The starting design is a 68-residue minibinder that lays its first and second helices against a largely helical patch on its target, a bacterial DUF4136 domain-containing protein.

Target sequence: MKNALPIVFFSASILLAGCGPSTRLVSSWNPKENVAKSYDKLAVAVLFPSISNRMITEEALTESLKSNNIKAVQTFDTFPLAGKAKEILSIAKKPEELKEKVKQKVIENKIDALMIVTLFDKKTEQRYVEGSGFTLGGTGFYGNGYYGNTYYGNLSPSYPGGSYYDYYTYSAYTISKPGYYVEDVIYYAECNLYDIASEKLIWTGQTKTVNLSSIEKEAAKFATIIANTLIEKNILIP

Starting binder: MSESESKKIEFVKYLIKKKDPVKDYEDFYEKYKKKLKAFIQEYGDYSDEEIYEKAKELYELYKKLKNR

Structure prediction before any mutation:
């Protein structure tokens, strides 16, 4: 009896939030063997074409993580592809060099967790869970729902998965391609969290932003959603 | 307006929104050194000395836009 009231109230709140906010979490995933972990240095790399938007979003993410006592740092000034068009084009043409540079930066900065955020267009927004009856390349959407739904999410069906340096390189190629764009009305971001020692993806989440009117306000909402979800889902502990 | 000039304005507006007091160029440069370096290196591989000189253009834009 007591436990039924909180569940009903929570479900109603989710429905209202889904109708109201300009930025919301649309799907997320973590491994079945989820073990909460504390990190000494979690680096945040926001791979956006605009360096200013990278700085704003990394600042928002690290502030939200720090307010939850997570030791987080920005990377706009230390990691390759600091939102720079020339660097992106140069490095993205040499993918193995970028992978090695990312690994080197992780070691040099003593990073033990890496959060990678990338902006993607709606052509790559589809994600599939094999057990849902949904196939790669279909017209479906992210996973089997939101909040607690479990699936492995990627930016495209052709992305093989792998380690943080593979995803970093894939994301850099995605934002550096000729003709890359972000729609004016709807924006999707994918946030991947990697454990450096094991090279495993330990959480992924995808957000949808409708009618981006202020990057500062939407970055703050995004950061709050990500940080709270990671704590509530017991992915990260102080 | 070129894409390069549009990105300079976007970046400078971001710095203005931080609402830090800024007395002169040296103060601007020291407060925003990491951000200035990251932005300017988007357009080339520059030494710290070259970055310092190139940031003066951004400081002039900063003063111009802050006074609007």
């Amino acid at each position: 009896m007591k436990n039924a009231l909180p569940i009903v109230f929570f479900s109603a709140s989710i429905l209202l939030a889904g109708c109201g906010p300009s930025t919301r979490l649309v799907s997320s995933w973590n491994p079945k063997e989820n073990v909460a972990k504390s990190y000494d240095k979690l680096a945040v790399a926001v791979l956006f074409p605009s360096i200013s938007n990278r700085m704003i979003t990394e600042e928002a993410l690290t502030e939200s993580l720090k307010s939850n006592n997570i030791k987080a740092v920005q990377t706009f000034d230390t990691f390759p592809l600091a939102g720079k068009a020339k660097e992106i084009l140069s490095i993205a043409k040499k993918p193995e060099e970028l992978k090695e540079k990312v690994k080197q930066k992780v070691i040099e900065n003593k990073i033990d967790a890496l959060m990678i955020v990338t902006l993607f267009d709606k052509k790559t927004e589809q994600r599939y869970v094999e057990g849902s009856g949904f196939t790669l390349g279909g017209t479906g959407f992210y996973g089997n729902g939101y909040y607690g739904n479990t699936y492995y999410g990627n930016l495209s069906p052709s992305y093989p998965g792998g380690s943080y340096y593979d995803y970093y390189t894939y994301s850099a190629y995605t934002i550096s391609k000729p003709g890359y764009y972000v729609e004016d009305v709807i924006y999707y971001a994918e946030c991947n969290l990697y454990d450096i020692a094991s090279e495993k993806l330990i959480w992924t989440g995808q957000t949808k932003t409708v009618n981006l009117s202020s990057i500062e306000k939407e970055a703050a909402k995004f950061a709050t959603i990500i940080a709270n979800t990671l704590i509530e889902k017991n992915i990260l502990i102080p | 307006m070129s894409e390069s000039e549009s990105k300079k304005i976007e970046f400078v507006k971001y710095l203005i929104k931080k609402k830090d007091p800024v007395k002169d160029y040296e103060d601007f440069y020291e407060k925003y050194k990491k951000k200035l370096k990251a932005f300017i290196q988007e357009y080339g591989d520059y030494s710290d000395e070259e970055i310092y000189e190139k940031a003066k253009e951004l400081y002039e834009l900063y003063k111009k836009l802050k006074n609007r």

On binder helix 1, Glu10 hydrogen-bonds to target Ser50 and touches Ser52, while Phe11 rests on target Met55. The binder's Tyr14 covers target Met55 and Ile56 and hydrogen-bonds to Glu59, and its Lys17 and Lys18 form salt bridges with target Glu216 and Glu59, respectively. On helix 2, Lys34 lies against target Phe76 and Asp77, Lys35 against Met55 and Phe76, Ala38 against Phe76, Phe39 against Ile51, and Glu42 against Lys84.

All structures and binding effects here are computed, and only experiments could confirm them. Each step mutates the current lead, meaning the best design so far.

## Step 1: F11Q+K34E

Problem: What happens with F11Q+K34E, which alters both contacting helices?

Solution: The variant ranks far lower, and the starting design remains the current lead. Binder Phe11 had covered target Met55, and Lys34 had met target Phe76 and Asp77; now the binder cannot be placed reliably. Losing an aromatic ring or bringing an acid near Asp77 could each be responsible.

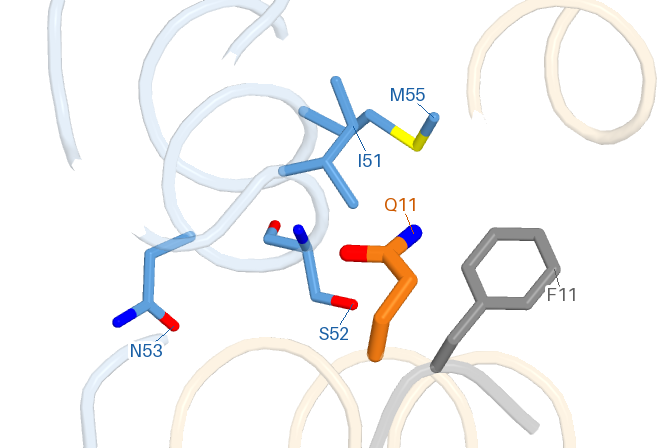
F11Q is overlaid on the earlier pose, with the old side chain gray, the new one orange, and target Ile51, Ser52, Asn53 and Met55 blue. Throughout, dashed lines are the polar contacts of just the one model drawn; the text counts only contacts that most of the models share.

## Step 2: K35L

Problem: How does K35L, a hydrophobic replacement on helix 2, fare?

Solution: It is predicted to diminish binding sharply and is dropped. Target Met55 and Phe76, which binder Lys35 touches, look like good partners for leucine, yet no dependable complex emerges. Perhaps the shorter, branched side chain cannot span them as lysine does.

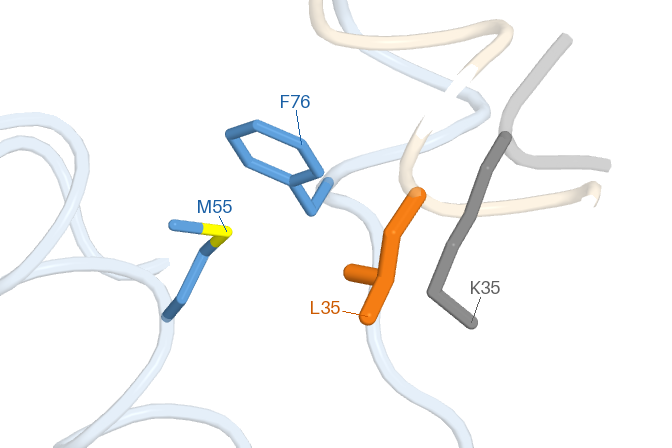
K35L is shown beside target Met55 and Phe76.

## Step 3: K34L

Problem: What does the same exchange do one position earlier, as K34L?

Solution: The predicted effect is strongly negative, so lysine stays. Binder Lys34 lies along target Phe76 and Asp77, whereas the leucine variant has no well-defined placement. Lysine may suit this mixed surface by offering a hydrocarbon stem to the ring and a positive charge near the acid.

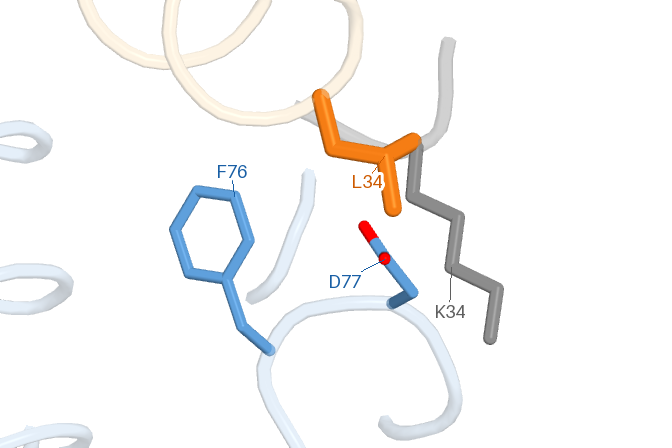
K34L appears with target Phe76 and Asp77.

## Step 4: Y14K+K17H

Problem: What follows from Y14K+K17H, both on helix 1?

Solution: The pair ranks far lower and is discarded. It removes the binder tyrosine that engages target Met55, Ile56 and Glu59, along with the lysine paired with target Glu216, and the docking becomes uncertain. Losing tyrosine's ring and hydroxyl is a plausible cause, but this step cannot separate the mutations.

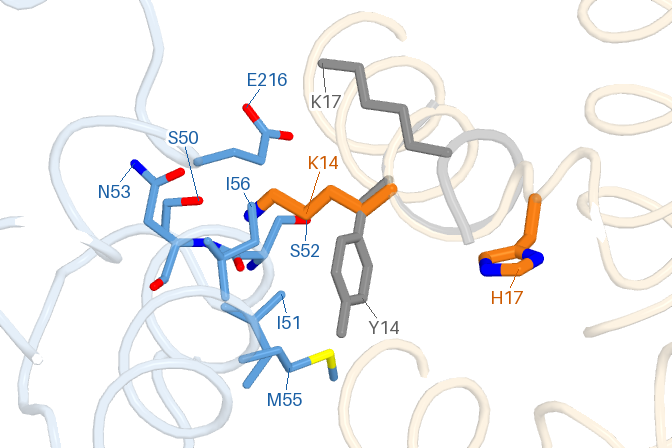
Y14K+K17H is laid onto the earlier pose, with target residues including Met55, Ile56 and Glu216.

## Step 5: E42R

Problem: How does the charge reversal E42R on helix 2 affect the design?

Solution: Predicted binding is greatly diminished, and the current lead stands. Binder Glu42 had rested against target Lys84, but with arginine no convincing arrangement is found. A long, positive side chain may repel that lysine or crowd its loop.

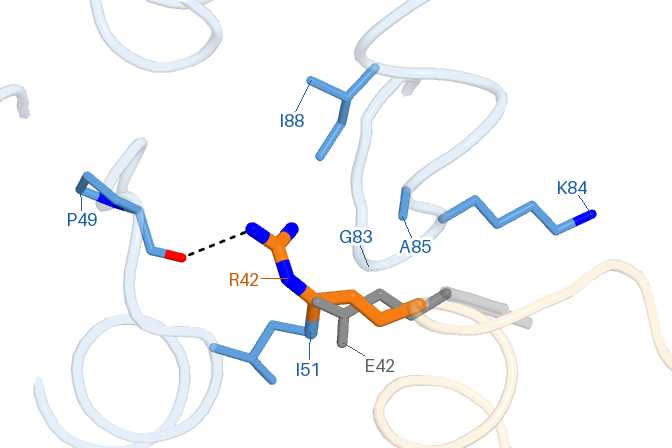
E42R is shown among target residues including Ile51, Gly83 and Lys84.

## Step 6: A38N

Problem: What comes of A38N, which puts an amide on helix 2?

Solution: This design ranks far lower, so alanine is retained. The methyl group of binder Ala38 sits against target Phe76, while the variant's contacts cannot be assigned with confidence. Asparagine is probably too large or too polar for a spot so close to the ring.

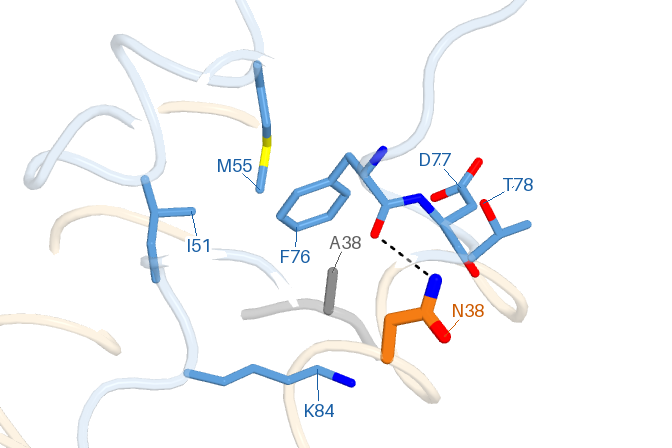
A38N appears with target residues including Met55, Phe76 and Asp77.

## Step 7: K35Y+D45S

Problem: What is the effect of K35Y+D45S, on helix 2 and in a loop, respectively?

Solution: The pair is predicted to boost binding and becomes the current lead. Binder Tyr35 touches target Met55 and Phe76, as lysine did, and position 45 has no stable contact before or after. A ring could keep the reach that leucine may lack while offering a broader face to these nonpolar partners, although neither mutation is tested alone.

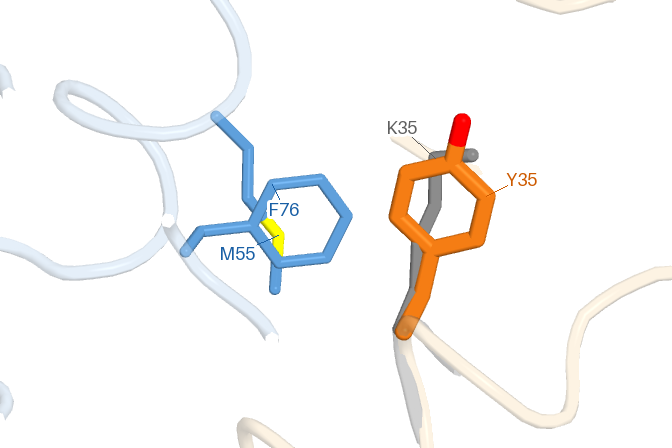
K35Y is shown with target Met55 and Phe76.

## Step 8: E10H

Problem: How does the new lead respond to E10H on helix 1?

Solution: The predicted effect is strongly negative, and the mutation is set aside. In this lead, binder Glu10 no longer holds a steady contact with the target, and the histidine variant cannot be positioned reliably. The contacts do not explain the drop.

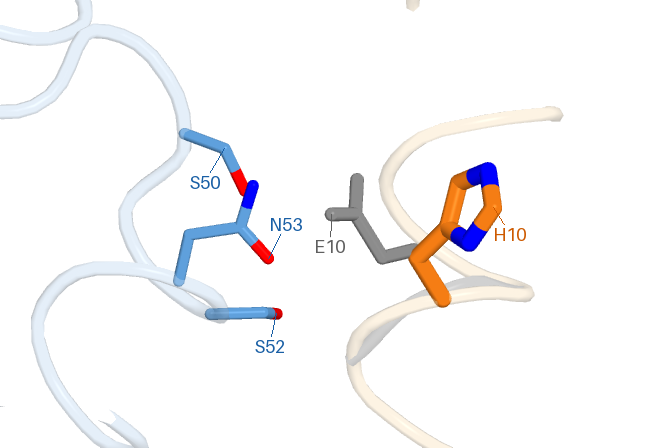
E10H is overlaid on the earlier pose, near target Ser50, Ser52 and Asn53.

## Step 9: K7Q+F11R

Problem: Where does K7Q+F11R, on helix 1, rank?

Solution: It ranks lower and is not kept. Binder position 7 makes no lasting contact either way, but Arg11 gives up phenylalanine's contact with target Met55 to touch and hydrogen-bond with Ser52.

The binder also shifts: its Tyr14 leaves target Met55 and gains Glu216, its Lys34 moves from Phe76 and Asp77 to Met55, and its Tyr35 gains a hydrogen bond to Glu59. The new contacts apparently fail to repay the lost aromatic cover on Met55.

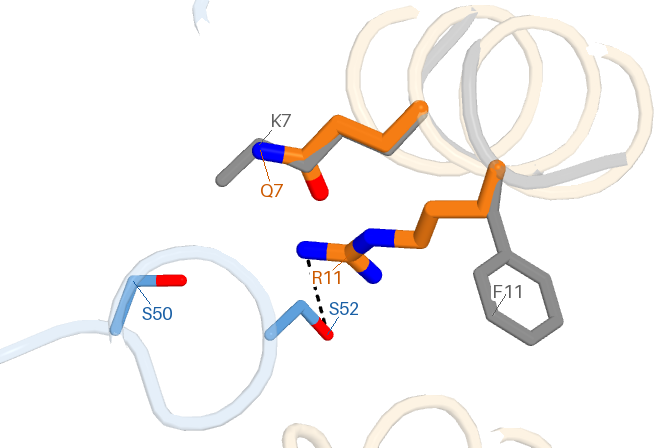
K7Q+F11R is shown with the old binder laid onto the new pose, beside target Ser50 and Ser52.

## Step 10: E42S

Problem: What does E42S, a shortening on helix 2, do?

Solution: The variant ranks higher and takes over as the current lead. Binder Ser42 keeps the contacts that glutamate now makes with target Ile51 and Gly83, and adds a backbone-to-backbone hydrogen bond with Gly83. Binder Gln41 also comes to rest on target Lys84. A small side chain may let the backbones approach, which would also fit arginine's poor showing.

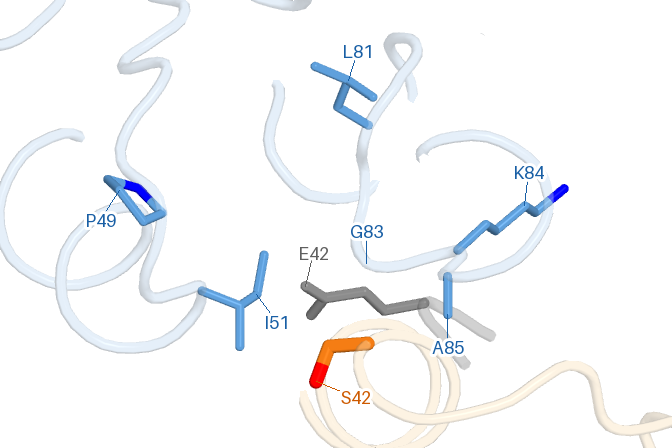
E42S appears among target residues including Ile51, Gly83 and Lys84.

## Step 11: S42A+S45D

Problem: What happens when S42A+S45D removes a hydroxyl from helix 2 and restores the loop's aspartate?

Solution: The ranking is essentially unchanged, and both serines stay. Binder Ala42 only grazes target Ile51, Gly83, Lys84 and Ala85, without the backbone hydrogen bond, and Asp45 loses serine's faint contact with target Lys86. Unless the mutations offset each other, small size at 42 seems to matter more than that bond.

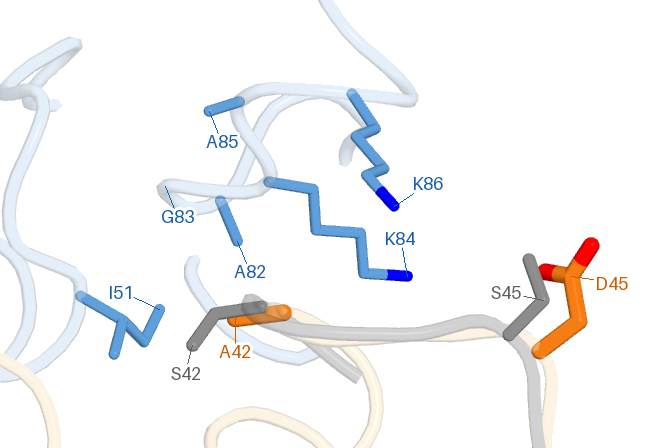
S42A+S45D is shown with target Ile51 and the stretch from Ala82 to Lys86.

## Step 12: K34W+Q41Y

Problem: How do the aromatic replacements K34W+Q41Y fare on helix 2?

Solution: They are predicted to diminish binding greatly and are rejected. In the current lead, Lys34 meets target Phe76 and Asp77, while Gln41 touches target Lys84 and shares a backbone hydrogen bond with Ala85. The variant yields no trustworthy complex, possibly because of bulk at either site or the lost charge at 34.

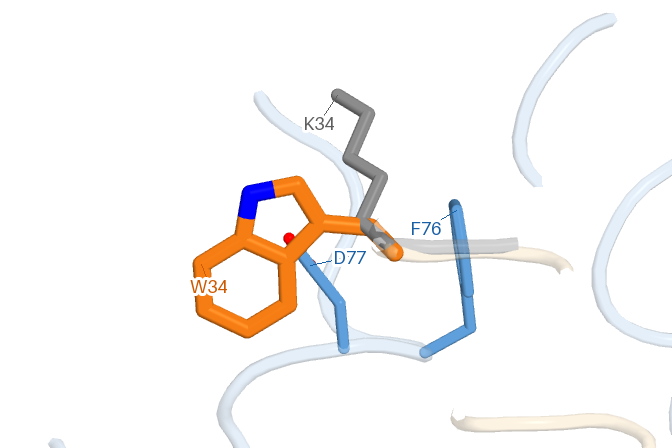
K34W is laid onto the earlier pose, next to target Phe76 and Asp77.

## Step 13: K17S

Problem: What results from K17S on helix 1?

Solution: The predicted effect is about neutral, so the current lead keeps Lys17. Serine loses the salt bridge to target Glu216 and finds no replacement, and binder Ala38 loses a contact with target Ile51. The bridge seems to contribute little, which points toward Y14K as the likelier trouble in step 4.

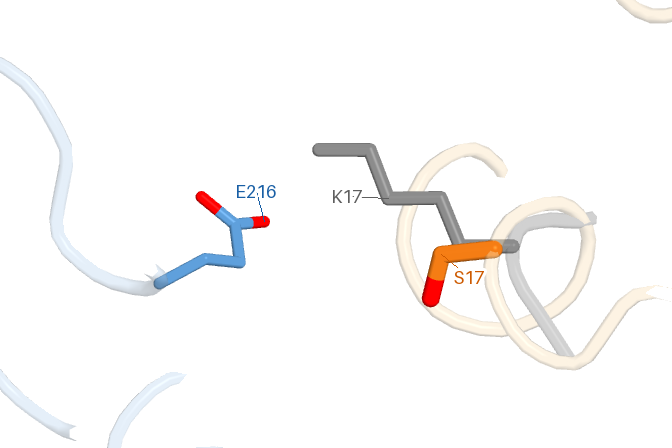
K17S appears with target Glu216.

## Step 14: E10H

Problem: How does E10H fare in the lead that now carries Ser42?

Solution: Here the predicted effect is positive, and the variant becomes the current lead. Binder Glu10 had no steady partner, whereas His10 hydrogen-bonds to target Asn53. Only E42S distinguishes this background from that of step 8, so it may seat the binder in a way that lets histidine reach the amide.

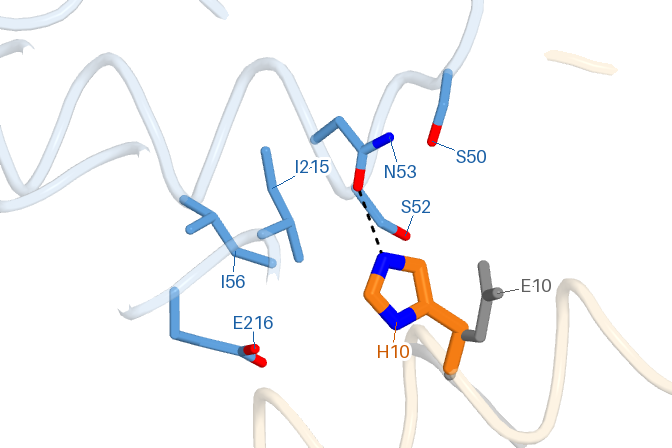
E10H is shown among target residues including Ser50, Ser52 and Asn53.

## Step 15: K34I

Problem: What does K34I, a branched replacement on helix 2, bring?

Solution: It ranks far lower, leaving the current lead in place. Binder Ile34 touches target Phe76 and Asp77 just as lysine does, so the contacts alone do not explain the result. Loss of positive charge near Asp77 would fit every replacement tried here, and isoleucine is also less favorable in a helix.

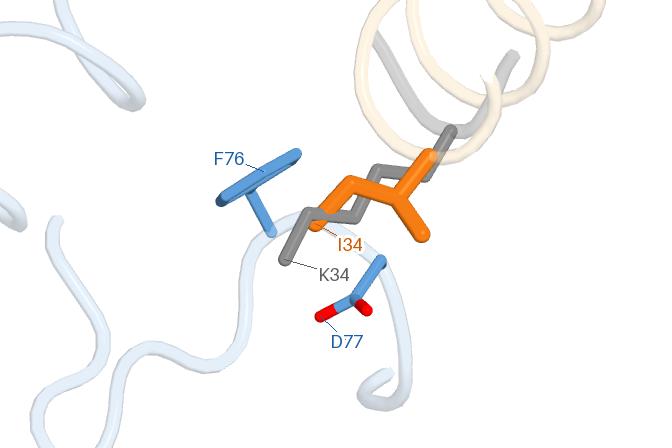
K34I appears beside target Phe76 and Asp77.

## The resulting design

The best design comes from step 14 and carries E10H+K35Y+E42S+D45S. It ranks far higher than the start, with a confidently predicted interface.

Final binder: MSESESKKIHFVKYLIKKKDPVKDYEDFYEKYKKYLKAFIQSYGSYSDEEIYEKAKELYELYKKLKNR

In this complex, binder Ser45 hydrogen-bonds to target Glu87. Binder Ser42 still touches target Ile51, though its backbone bond to Gly83 is no longer among the steady contacts.

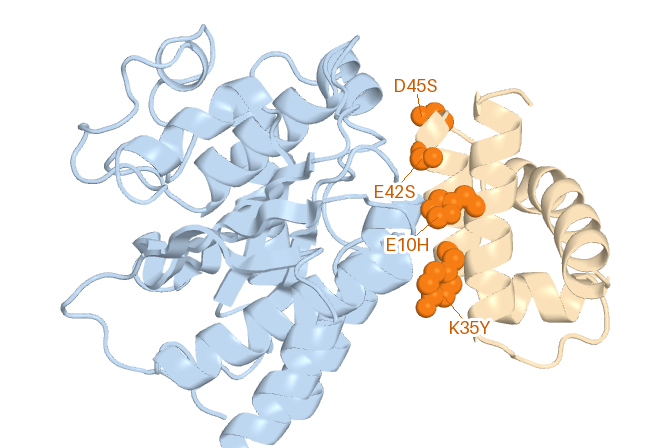
The whole final complex shows the target in pale blue, the binder in pale orange, and side chains that differ from the start as orange spheres.

## What this target wants

The predictions favor aromatic cover over target Met55, Ile56 and Phe76, supplied by binder Phe11, Tyr14 and Tyr35, with a small Ala38 against Phe76. They favor lysine at 34, beside target Phe76 and Asp77, and a small residue at 42, near Ile51. Histidine at 10, facing target Asn53, is favored with Ser42 but strongly disfavored with Glu42.

Binder Phe39 on target Ile51 and binder Lys18 opposite Glu59 persist but are never tested, while positions 17 and 45 appear more tolerant. The predictions argue against replacing Lys34, against leucine at 35, asparagine at 38 or arginine at 42, and, on the evidence of paired mutations, against trading the rings at 11 and 14 for polar or charged side chains.